How does an antibody grip a surface where oily side chains lie among charges and exposed backbone? That is the problem posed by this site on peptidyl-prolyl cis-trans isomerase C, where any polar group that gets buried must give up its water.

Here is the target: MARASARHILVKTREEAEKLKQRLEKGEDFAVLAKKYSLCPSKKQGGDLGEFGPGQMVKAFDDVVFKKALLTIHGPVKTRFGFHLIQTLYRS

And here is our starting antibody Fv: VH: EVQLQQSGAELVKPGASVKLSCTASGFTNTKVYYHWVKQRPEQGLEWIGRIYLADGDTKYDPKFQGKATITADTSSNSAYLQLSSLTSEDTAVYYCSRALVLSDKSYWGQGTLVTVSA VL: DIQMTQSPSSLSASLGGKVTITCKASQDIKKNLAWYQHKPGKGPRLLIHYASKLQPGIPSRFSGSGSGRDYSFSISNLEPEDIATYYCLQSYKGSTFGGGTKLEIK

Folding the sequences together gives this model.
Amino acid sequence: MARASARHILVKTREEAEKLKQRLEKGEDFAVLAKKYSLCPSKKQGGDLGEFGPGQMVKAFDDVVFKKALLTIHGPVKTRFGFHLIQTLYRS
Amino acid sequence: EVQLQQSGAELVKPGASVKLSCTASGFTNTKVYYHWVKQRPEQGLEWIGRIYLADGDTKYDPKFQGKATITADTSSNSAYLQLSSLTSEDTAVYYCSRALVLSDKSYWGQGTLVTVSA
Amino acid sequence: DIQMTQSPSSLSASLGGKVTITCKASQDIKKNLAWYQHKPGKGPRLLIHYASKLQPGIPSRFSGSGSGRDYSFSISNLEPEDIATYYCLQSYKGSTFGGGTKLEIK
Repeated sequence: MARASARHILVKTREEAEKLKQRLEKGEDFAVLAKKYSLCPSKKQGGDLGEFGPGQMVKAFDDVVFKKALLTIHGPVKTRFGFHLIQTLYRS
Repeated sequence: EVQLQQSGAELVKPGASVKLSCTASGFTNTKVYYHWVKQRPEQGLEWIGRIYLADGDTKYDPKFQGKATITADTSSNSAYLQLSSLTSEDTAVYYCSRALVLSDKSYWGQGTLVTVSA
Repeated sequence: DIQMTQSPSSLSASLGGKVTITCKASQDIKKNLAWYQHKPGKGPRLLIHYASKLQPGIPSRFSGSGSGRDYSFSISNLEPEDIATYYCLQSYKGSTFGGGTKLEIK
């Protein structure tokens, strides 16, 4: 079965997510921004979600993790939780 | 597939405490919520609270503040519910459930009967 | 705290019939509402999430709808295995079950 590891930052609005994406693109540390701004409890682990399989997360999130390029910061991605910046760290 | 195994039935006296356990097998991801839910005989389901396994952060329904304590052990992928100062109102089946953060899916244990009797 | 008012508390219906259950939230819960089936001796079973999305393996005779504060759940073509208690659950802020609806088949 396929497995992936990812980290993310969750914020309330698209505008907030876009601003954080720009800061990441300028070289700010993903884990530091996650700890400061993410609404997800994974913020305390730098946004790390650990390892999971296809279909375990909500669809829009799952599609990024299992279908899009590794290591690239993707987003903003909308889910019922808010807006995500997602980085897939590995996929097997 | 994740399976949840809850600890066995408890028969306890009023005034005592009890600690129930819920252990996941299968995937051991710690970025999960465990929830505890109470059902008294002939009554509905009541949400007690939840814990985030990775760091032990908890949230409780105000109704259970002071009655329930939820803890977790990441090394065993387990959550616990401690009930204190037991009364007949605590006689119930207690369910645990487990869900990854960002998931619409949850897995439920079989339930644990706690009977409080003099 | 978000309160959930579920109606009715009990229903009696005939095999092959249709029933509808409602839940009203004390505030807008943005469709963060699930419907559960619960039978004695078993853990609750998730039927519908996000107000209207049917879980895999759940028959299409189960349905849900609603938004804002007002949500509905229906079972059509009632079968004997549908005898259960049904609950809504909001997960917008904390979690809160509705009071439940006992379904009997006469």

Every verdict on binding is a prediction, and the structures too are computed rather than measured. Numbering runs sequentially along each chain. Binder residues carry VH or VL, and the rest are the target's.

We begin in CDR-H3 with VH Val101 to Leu. The valine only grazes target Cys40, Pro41, Leu49 and Met57. Set against the start, this variant is a stronger predicted binder. Leucine packs against Pro41, Ser42 and Leu49, probably because its extra carbon closes a gap. It becomes the parent sequence, the best design so far, on which we build.

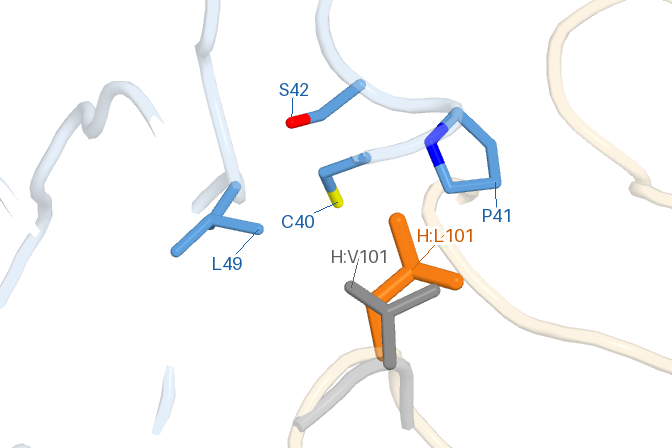
VH Val101 to Leu, with the old side chain gray, the new one orange, and target Cys40, Pro41, Ser42 and Leu49 blue. The close-ups each come from a single predicted structure, whose polar contacts are dashed; the description keeps to bonds found in a majority of the models.

Next come VH Leu102 to Tyr, VL Asn32 to Lys and VL Tyr50 to Asn. The leucine sits in a pocket of target His8, Leu49, Phe61, Phe81 and His84, while the asparagine brushes Arg80 and the tyrosine rests against it. Predicted affinity declines sharply, and no reliable pose emerges. Tyrosine may overfill the pocket, or lysine may repel Arg80, but we cannot separate the swaps.

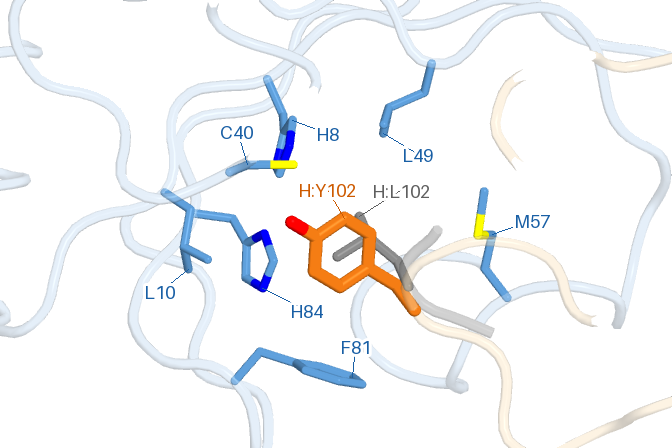
VH Leu102 to Tyr, among target His8, Leu49, Phe81 and His84.

Now take VH Lys105 to Leu, where the lysine just reaches target Gly55. Computed affinity falls relative to the parent sequence. Leucine finds no lasting partner, and although neighbours gain contacts, VH Ser103 loses its hydrogen bond to the Gln56 backbone and VH Leu102 leaves Leu49. The cost may lie in a shifted loop.

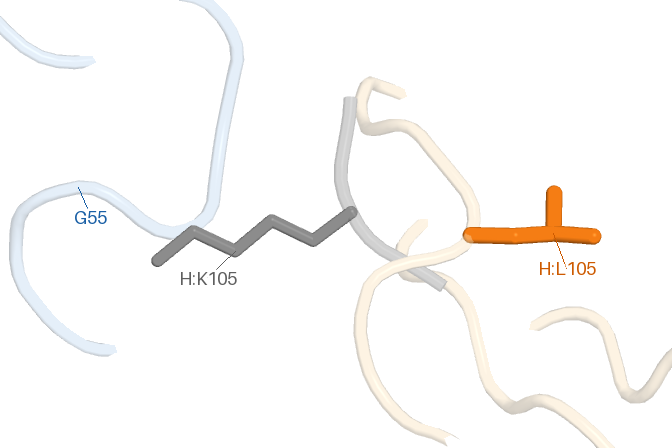
VH Lys105 to Leu, beside target Gly55.

The following design pairs VH Leu101 to Gln with VH Leu102 to Gln. One leucine covers target Pro41, Ser42 and Leu49, and the other fills the pocket. Next to the parent sequence, it is predicted to bind far worse, with no dependable placement. Presumably these largely nonpolar surfaces cannot repay amides for the water they shed.

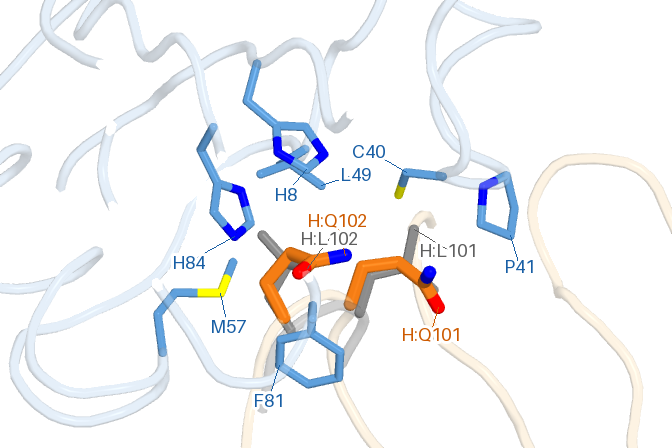
VH Leu101 to Gln and VH Leu102 to Gln, with target Pro41, Leu49 and Phe81.

Consider VH Asn29 to Leu, VH Tyr33 to Asn and VH Ser103 to Thr. In CDR-H1, the asparagine hydrogen-bonds to the backbone of target Leu49 and Glu51, and the tyrosine skims Pro41. The serine bonds to the Gln56 backbone. The predicted change in binding is a large decrease. Lost backbone bonds are a plausible cause, though the structure is too uncertain to say.

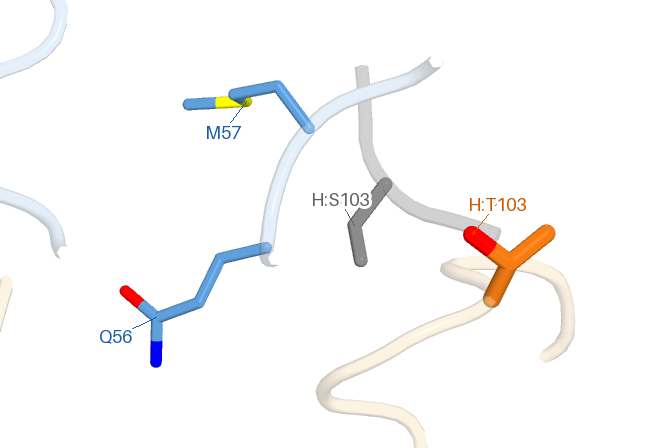
VH Ser103 to Thr, laid onto the earlier design's pose, with target Gln56 and Met57.

We turn to VH Leu102 to Ile, VH Lys105 to Arg and VL Asn32 to Glu. These replace the pocket residue and the glancing contacts with target Gly55 and Arg80. Binding is expected to improve. Isoleucine keeps the pocket contacts and adds Met57, arginine hydrogen-bonds to the Gly55 backbone, and glutamate forms a salt bridge with Arg80. VH Leu101 also gains Cys40, and the VH Ser103 backbone bonds to Arg80. Any of these could contribute, and all three swaps enter the parent sequence.

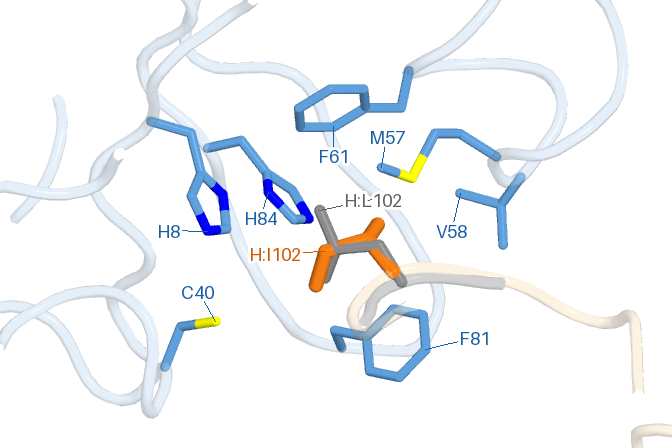
VH Leu102 to Ile, among target His8, Met57, Phe61, Phe81 and His84.

What about VH Ser103 to Asp? The serine now bonds to both target Gln56 and Arg80. Set against the parent sequence, this is a much weaker predicted binder, with no trustworthy pose. A likely reason is that serine can donate a hydrogen bond to a backbone carbonyl, whereas aspartate brings only oxygens that repel it.

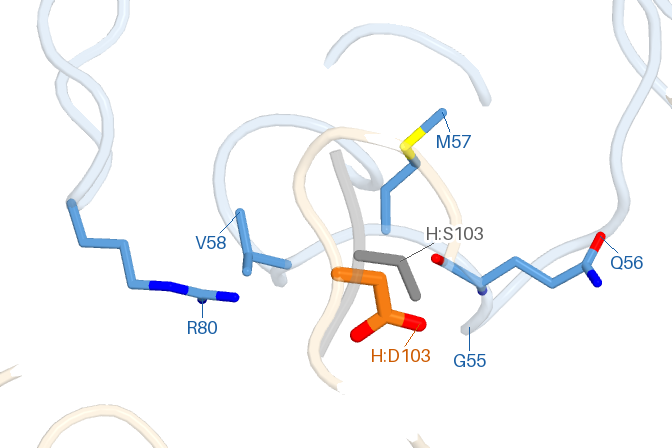
VH Ser103 to Asp, near target Gln56, Val58 and Arg80.

Another design combines VH Lys31 to Gln, VH Leu100 to Met and, in the pocket, VH Ile102 to Leu. The lysine lies along target Gln45 and Leu49 and salt-bridges Asp48, while VH Leu100 rests on Gln56 and Met57. Modelled affinity declines. Glutamine keeps only Leu49, methionine trades Met57 for Phe52, and the pocket contacts persist. VH Tyr52 also loses Gln45, and VH Asn29 loses Gly50. The missing salt bridge is a reasonable suspect, but it is not isolated.

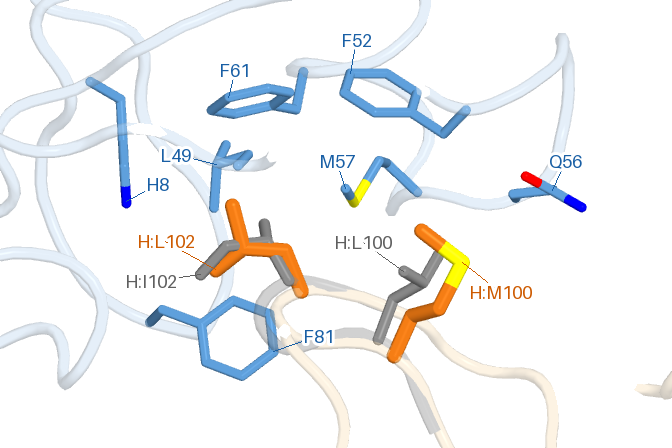
VH Ile102 to Leu and VH Leu100 to Met, with target Phe52, Gln56, Met57 and Phe61.

Then we have VH Asp55 to Gly with VH Ser106 to Asn. The aspartate, in CDR-H2, pairs with target Lys44, and the serine has no stable contact. Predicted affinity rises relative to the parent sequence. Glycine hardly meets Lys44 and Gln45, and asparagine finds no steady partner, but VH Asp57 takes over the salt bridge. Perhaps a more flexible loop allows a better pairing. Both swaps carry forward.

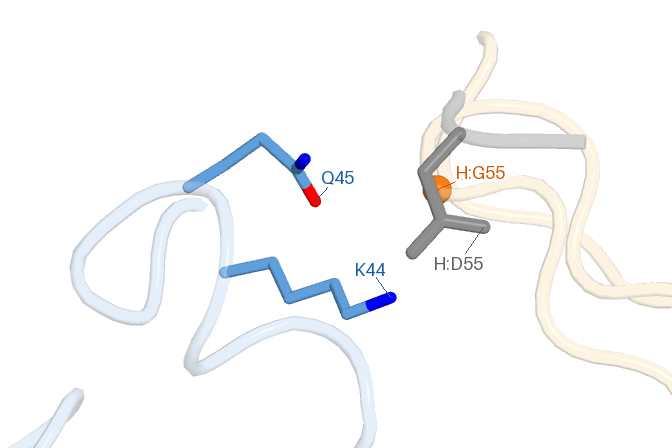
VH Asp55 to Gly, beside target Lys44 and Gln45.

Here is VH Ile102 to Leu on its own, replacing the residue that fills the pocket and touches target Met57. Next to the parent sequence, it is predicted to bind about equally well. Leucine gives up Met57, and VH Leu101 loses Cys40, but the pocket stays filled. Either isomer seems to serve, which suggests that the earlier gain owed more to VH Arg105 or VL Glu32. We keep isoleucine.

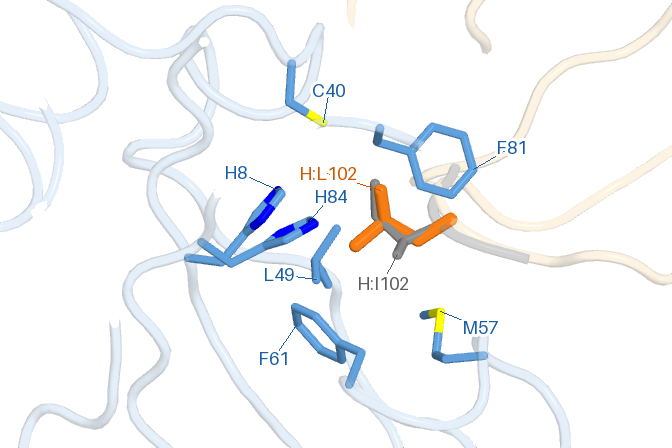
VH Ile102 to Leu, among target Cys40, Leu49, Met57 and Phe81.

Now VH Gly55 to Arg joins VH Asp104 to Thr. The glycine sits at the edge of target Lys44 and Gln45, and the aspartate touches Val58 and salt-bridges Arg80. The computed change in binding is a steep drop, leaving no credible pose. Arginine may repel Lys44, and threonine cannot supply a charge for Arg80.

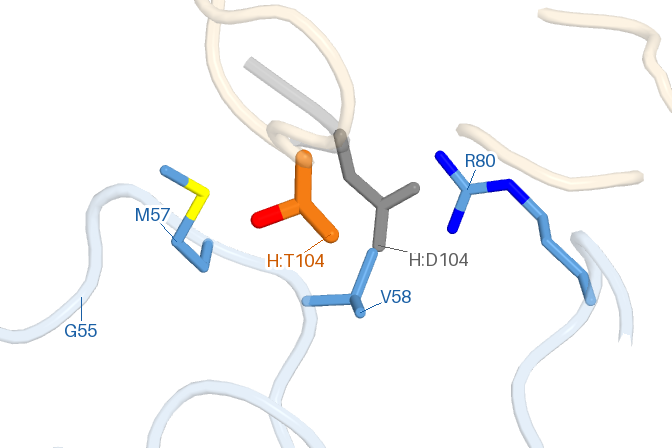
VH Asp104 to Thr, near target Val58 and Arg80.

With VH Asn29 to Val, we change the residue that lies against target Gly50 and bonds to the backbone of Leu49 and Glu51. Binding is expected to deteriorate greatly. Valine merely brushes Glu51, and VH Ile102 loses Leu49, although VH Phe27 picks up Arg3. This strand apparently needs a hydrogen-bonding partner, which a hydrocarbon side chain cannot be.

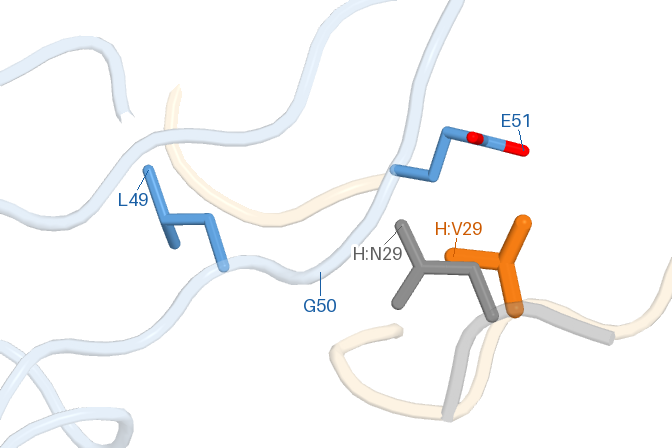
VH Asn29 to Val, along target Leu49, Gly50 and Glu51.

Back in CDR-H3, take VH Leu100 to Val with VH Asp104 to Tyr. The leucine covers target Gln56 and Met57, and the aspartate meets Val58 and Arg80. Set against the parent sequence, this is a far weaker predicted binder, and its placement is uncertain. Shorter reach, lost charge or both could be responsible.

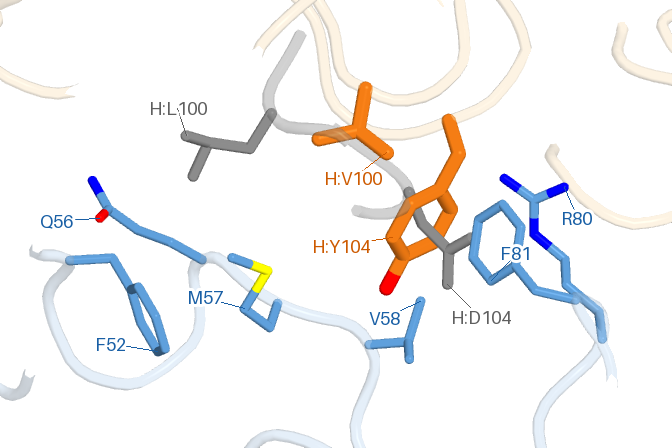
VH Leu100 to Val and VH Asp104 to Tyr, laid onto the earlier design's pose, with target Gln56, Met57, Val58 and Arg80.

Our next swap is VH Leu101 to Asn, where leucine spans target Cys40, Pro41, Ser42 and Leu49. Predicted affinity declines steeply, without a convincing pose. Asparagine is close to leucine in shape but polar, so, recalling valine, we can infer that this patch wants both reach and hydrophobicity.

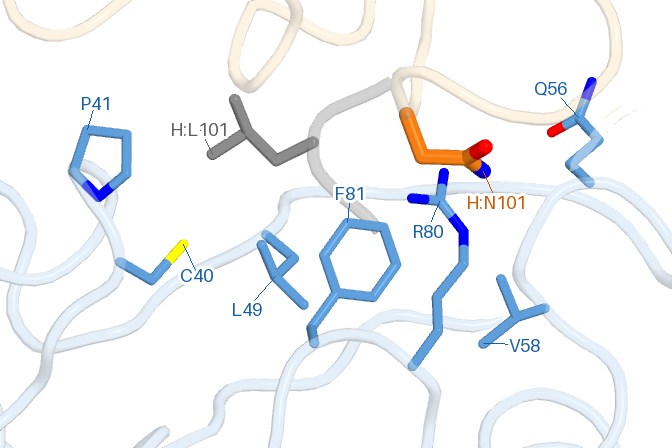
VH Leu101 to Asn, laid onto the earlier design's pose, with target Cys40, Pro41 and Leu49.

Now consider VH Asp104 to Tyr alone, again at the contact with target Val58 and Arg80. Modelled affinity falls far below that of the parent sequence. Tyrosine still leans on Val58, but the salt bridge is gone. Charge therefore seems to be what matters, and this swap could by itself explain the loss when it accompanied VH Leu100 to Val.

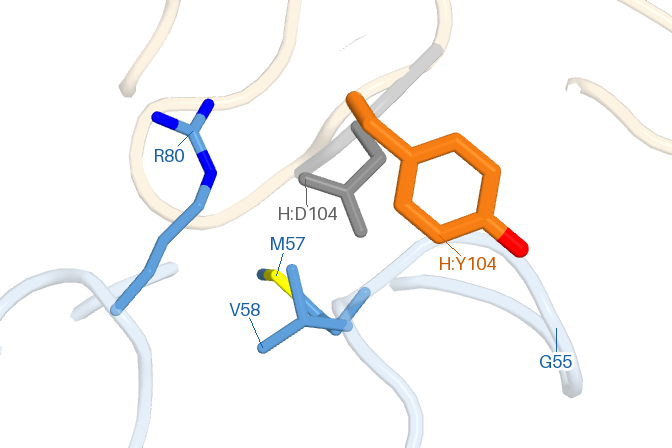
VH Asp104 to Tyr, near target Val58 and Arg80.

We move to VH Gly55 to Tyr, VH Leu100 to Ile and VH Ser103 to His. The old residues respectively skim target Lys44 and Gln45, cover Gln56 and Met57, and bond to Gln56 and Arg80. Next to the parent sequence, this design is predicted to bind much worse, and it cannot be placed reliably. Histidine may be too bulky for the serine's niche, though the other swaps could share the blame.

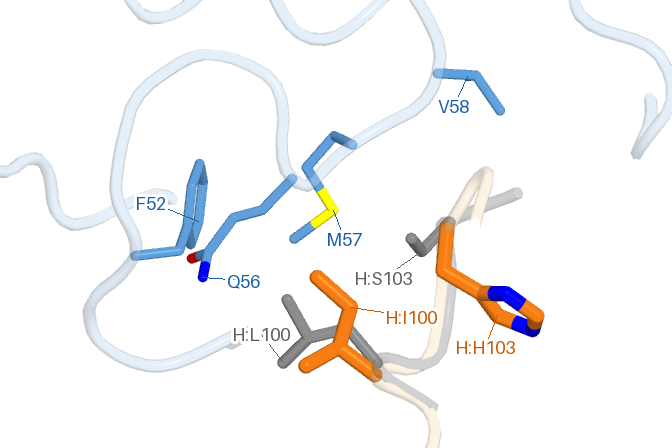
VH Ser103 to His and VH Leu100 to Ile, with target Phe52, Gln56, Met57 and Val58.

Take VH Gly55 to Asp, VH Leu100 to Met and VH Ile102 to Leu, changing the residues beside target Lys44, on Gln56 and Met57, and in the pocket. The predicted change in binding is a decrease. The aspartate reclaims Lys44 from VH Asp57, and methionine reaches Phe52, but neither it nor the new leucine holds Met57, and VH Leu101 loses Cys40. Since the pocket swap alone is about neutral, the other two are likelier causes.

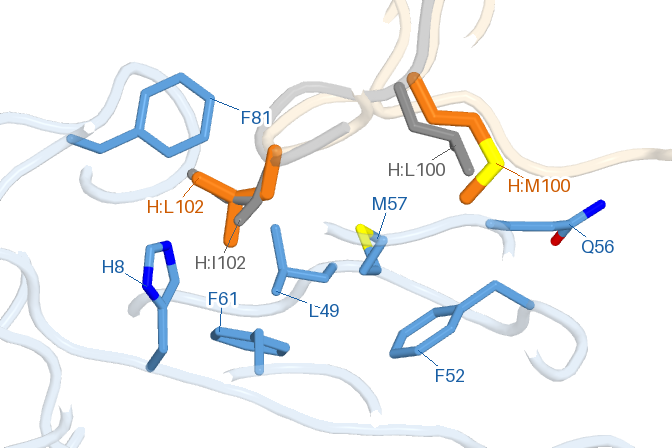
VH Ile102 to Leu and VH Leu100 to Met, with target Phe52, Gln56, Met57 and Phe81.

The best design overall thus carries VH Asp55 to Gly, VH Val101 to Leu, VH Leu102 to Ile, VH Lys105 to Arg, VH Ser106 to Asn and VL Asn32 to Glu. It is predicted to bind far better than the start, with a confidently modelled interface.

Here is its sequence: VH: EVQLQQSGAELVKPGASVKLSCTASGFTNTKVYYHWVKQRPEQGLEWIGRIYLAGGDTKYDPKFQGKATITADTSSNSAYLQLSSLTSEDTAVYYCSRALLISDRNYWGQGTLVTVSA VL: DIQMTQSPSSLSASLGGKVTITCKASQDIKKELAWYQHKPGKGPRLLIHYASKLQPGIPSRFSGSGSGRDYSFSISNLEPEDIATYYCLQSYKGSTFGGGTKLEIK

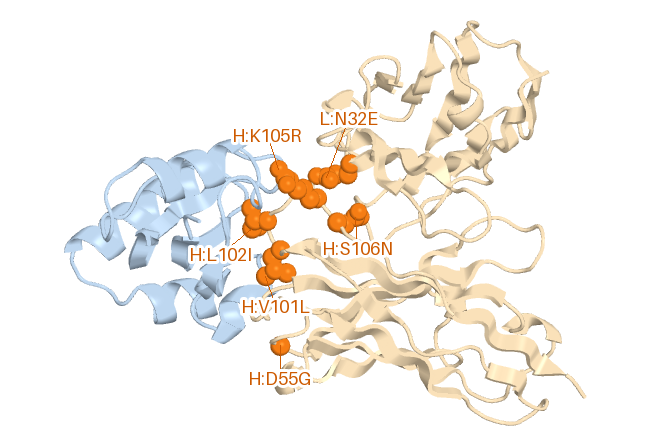
The whole final complex, with the target pale blue, the binder pale orange and side chains that differ from the start as orange spheres.

So what does this target want? The predictions favor an aliphatic centre, with isoleucine or leucine at VH 102 filling the pocket and bonding backbone to backbone with target Val58, and leucine at VH 101 over Pro41 and Leu49. Leucine also seems suited to VH 100, although its replacements appear only alongside other swaps.

Around that centre, they favor small hydrogen-bonding side chains against the target's backbone, namely VH Asn29 and VH Ser103, with VH Arg105 reaching Gly55. They also favor complementary charges. The clearest case is VH Asp104 against Arg80, with less direct support for VL Glu32 against Arg80, VH Lys31 against Asp48 and VH Asp57 against Lys44.

By these predictions, we should avoid polar side chains in the oily centre, hydrocarbon at VH 29 or VH 105, a negative charge and perhaps bulk at VH 103, and any swap that takes the acid away from VH 104.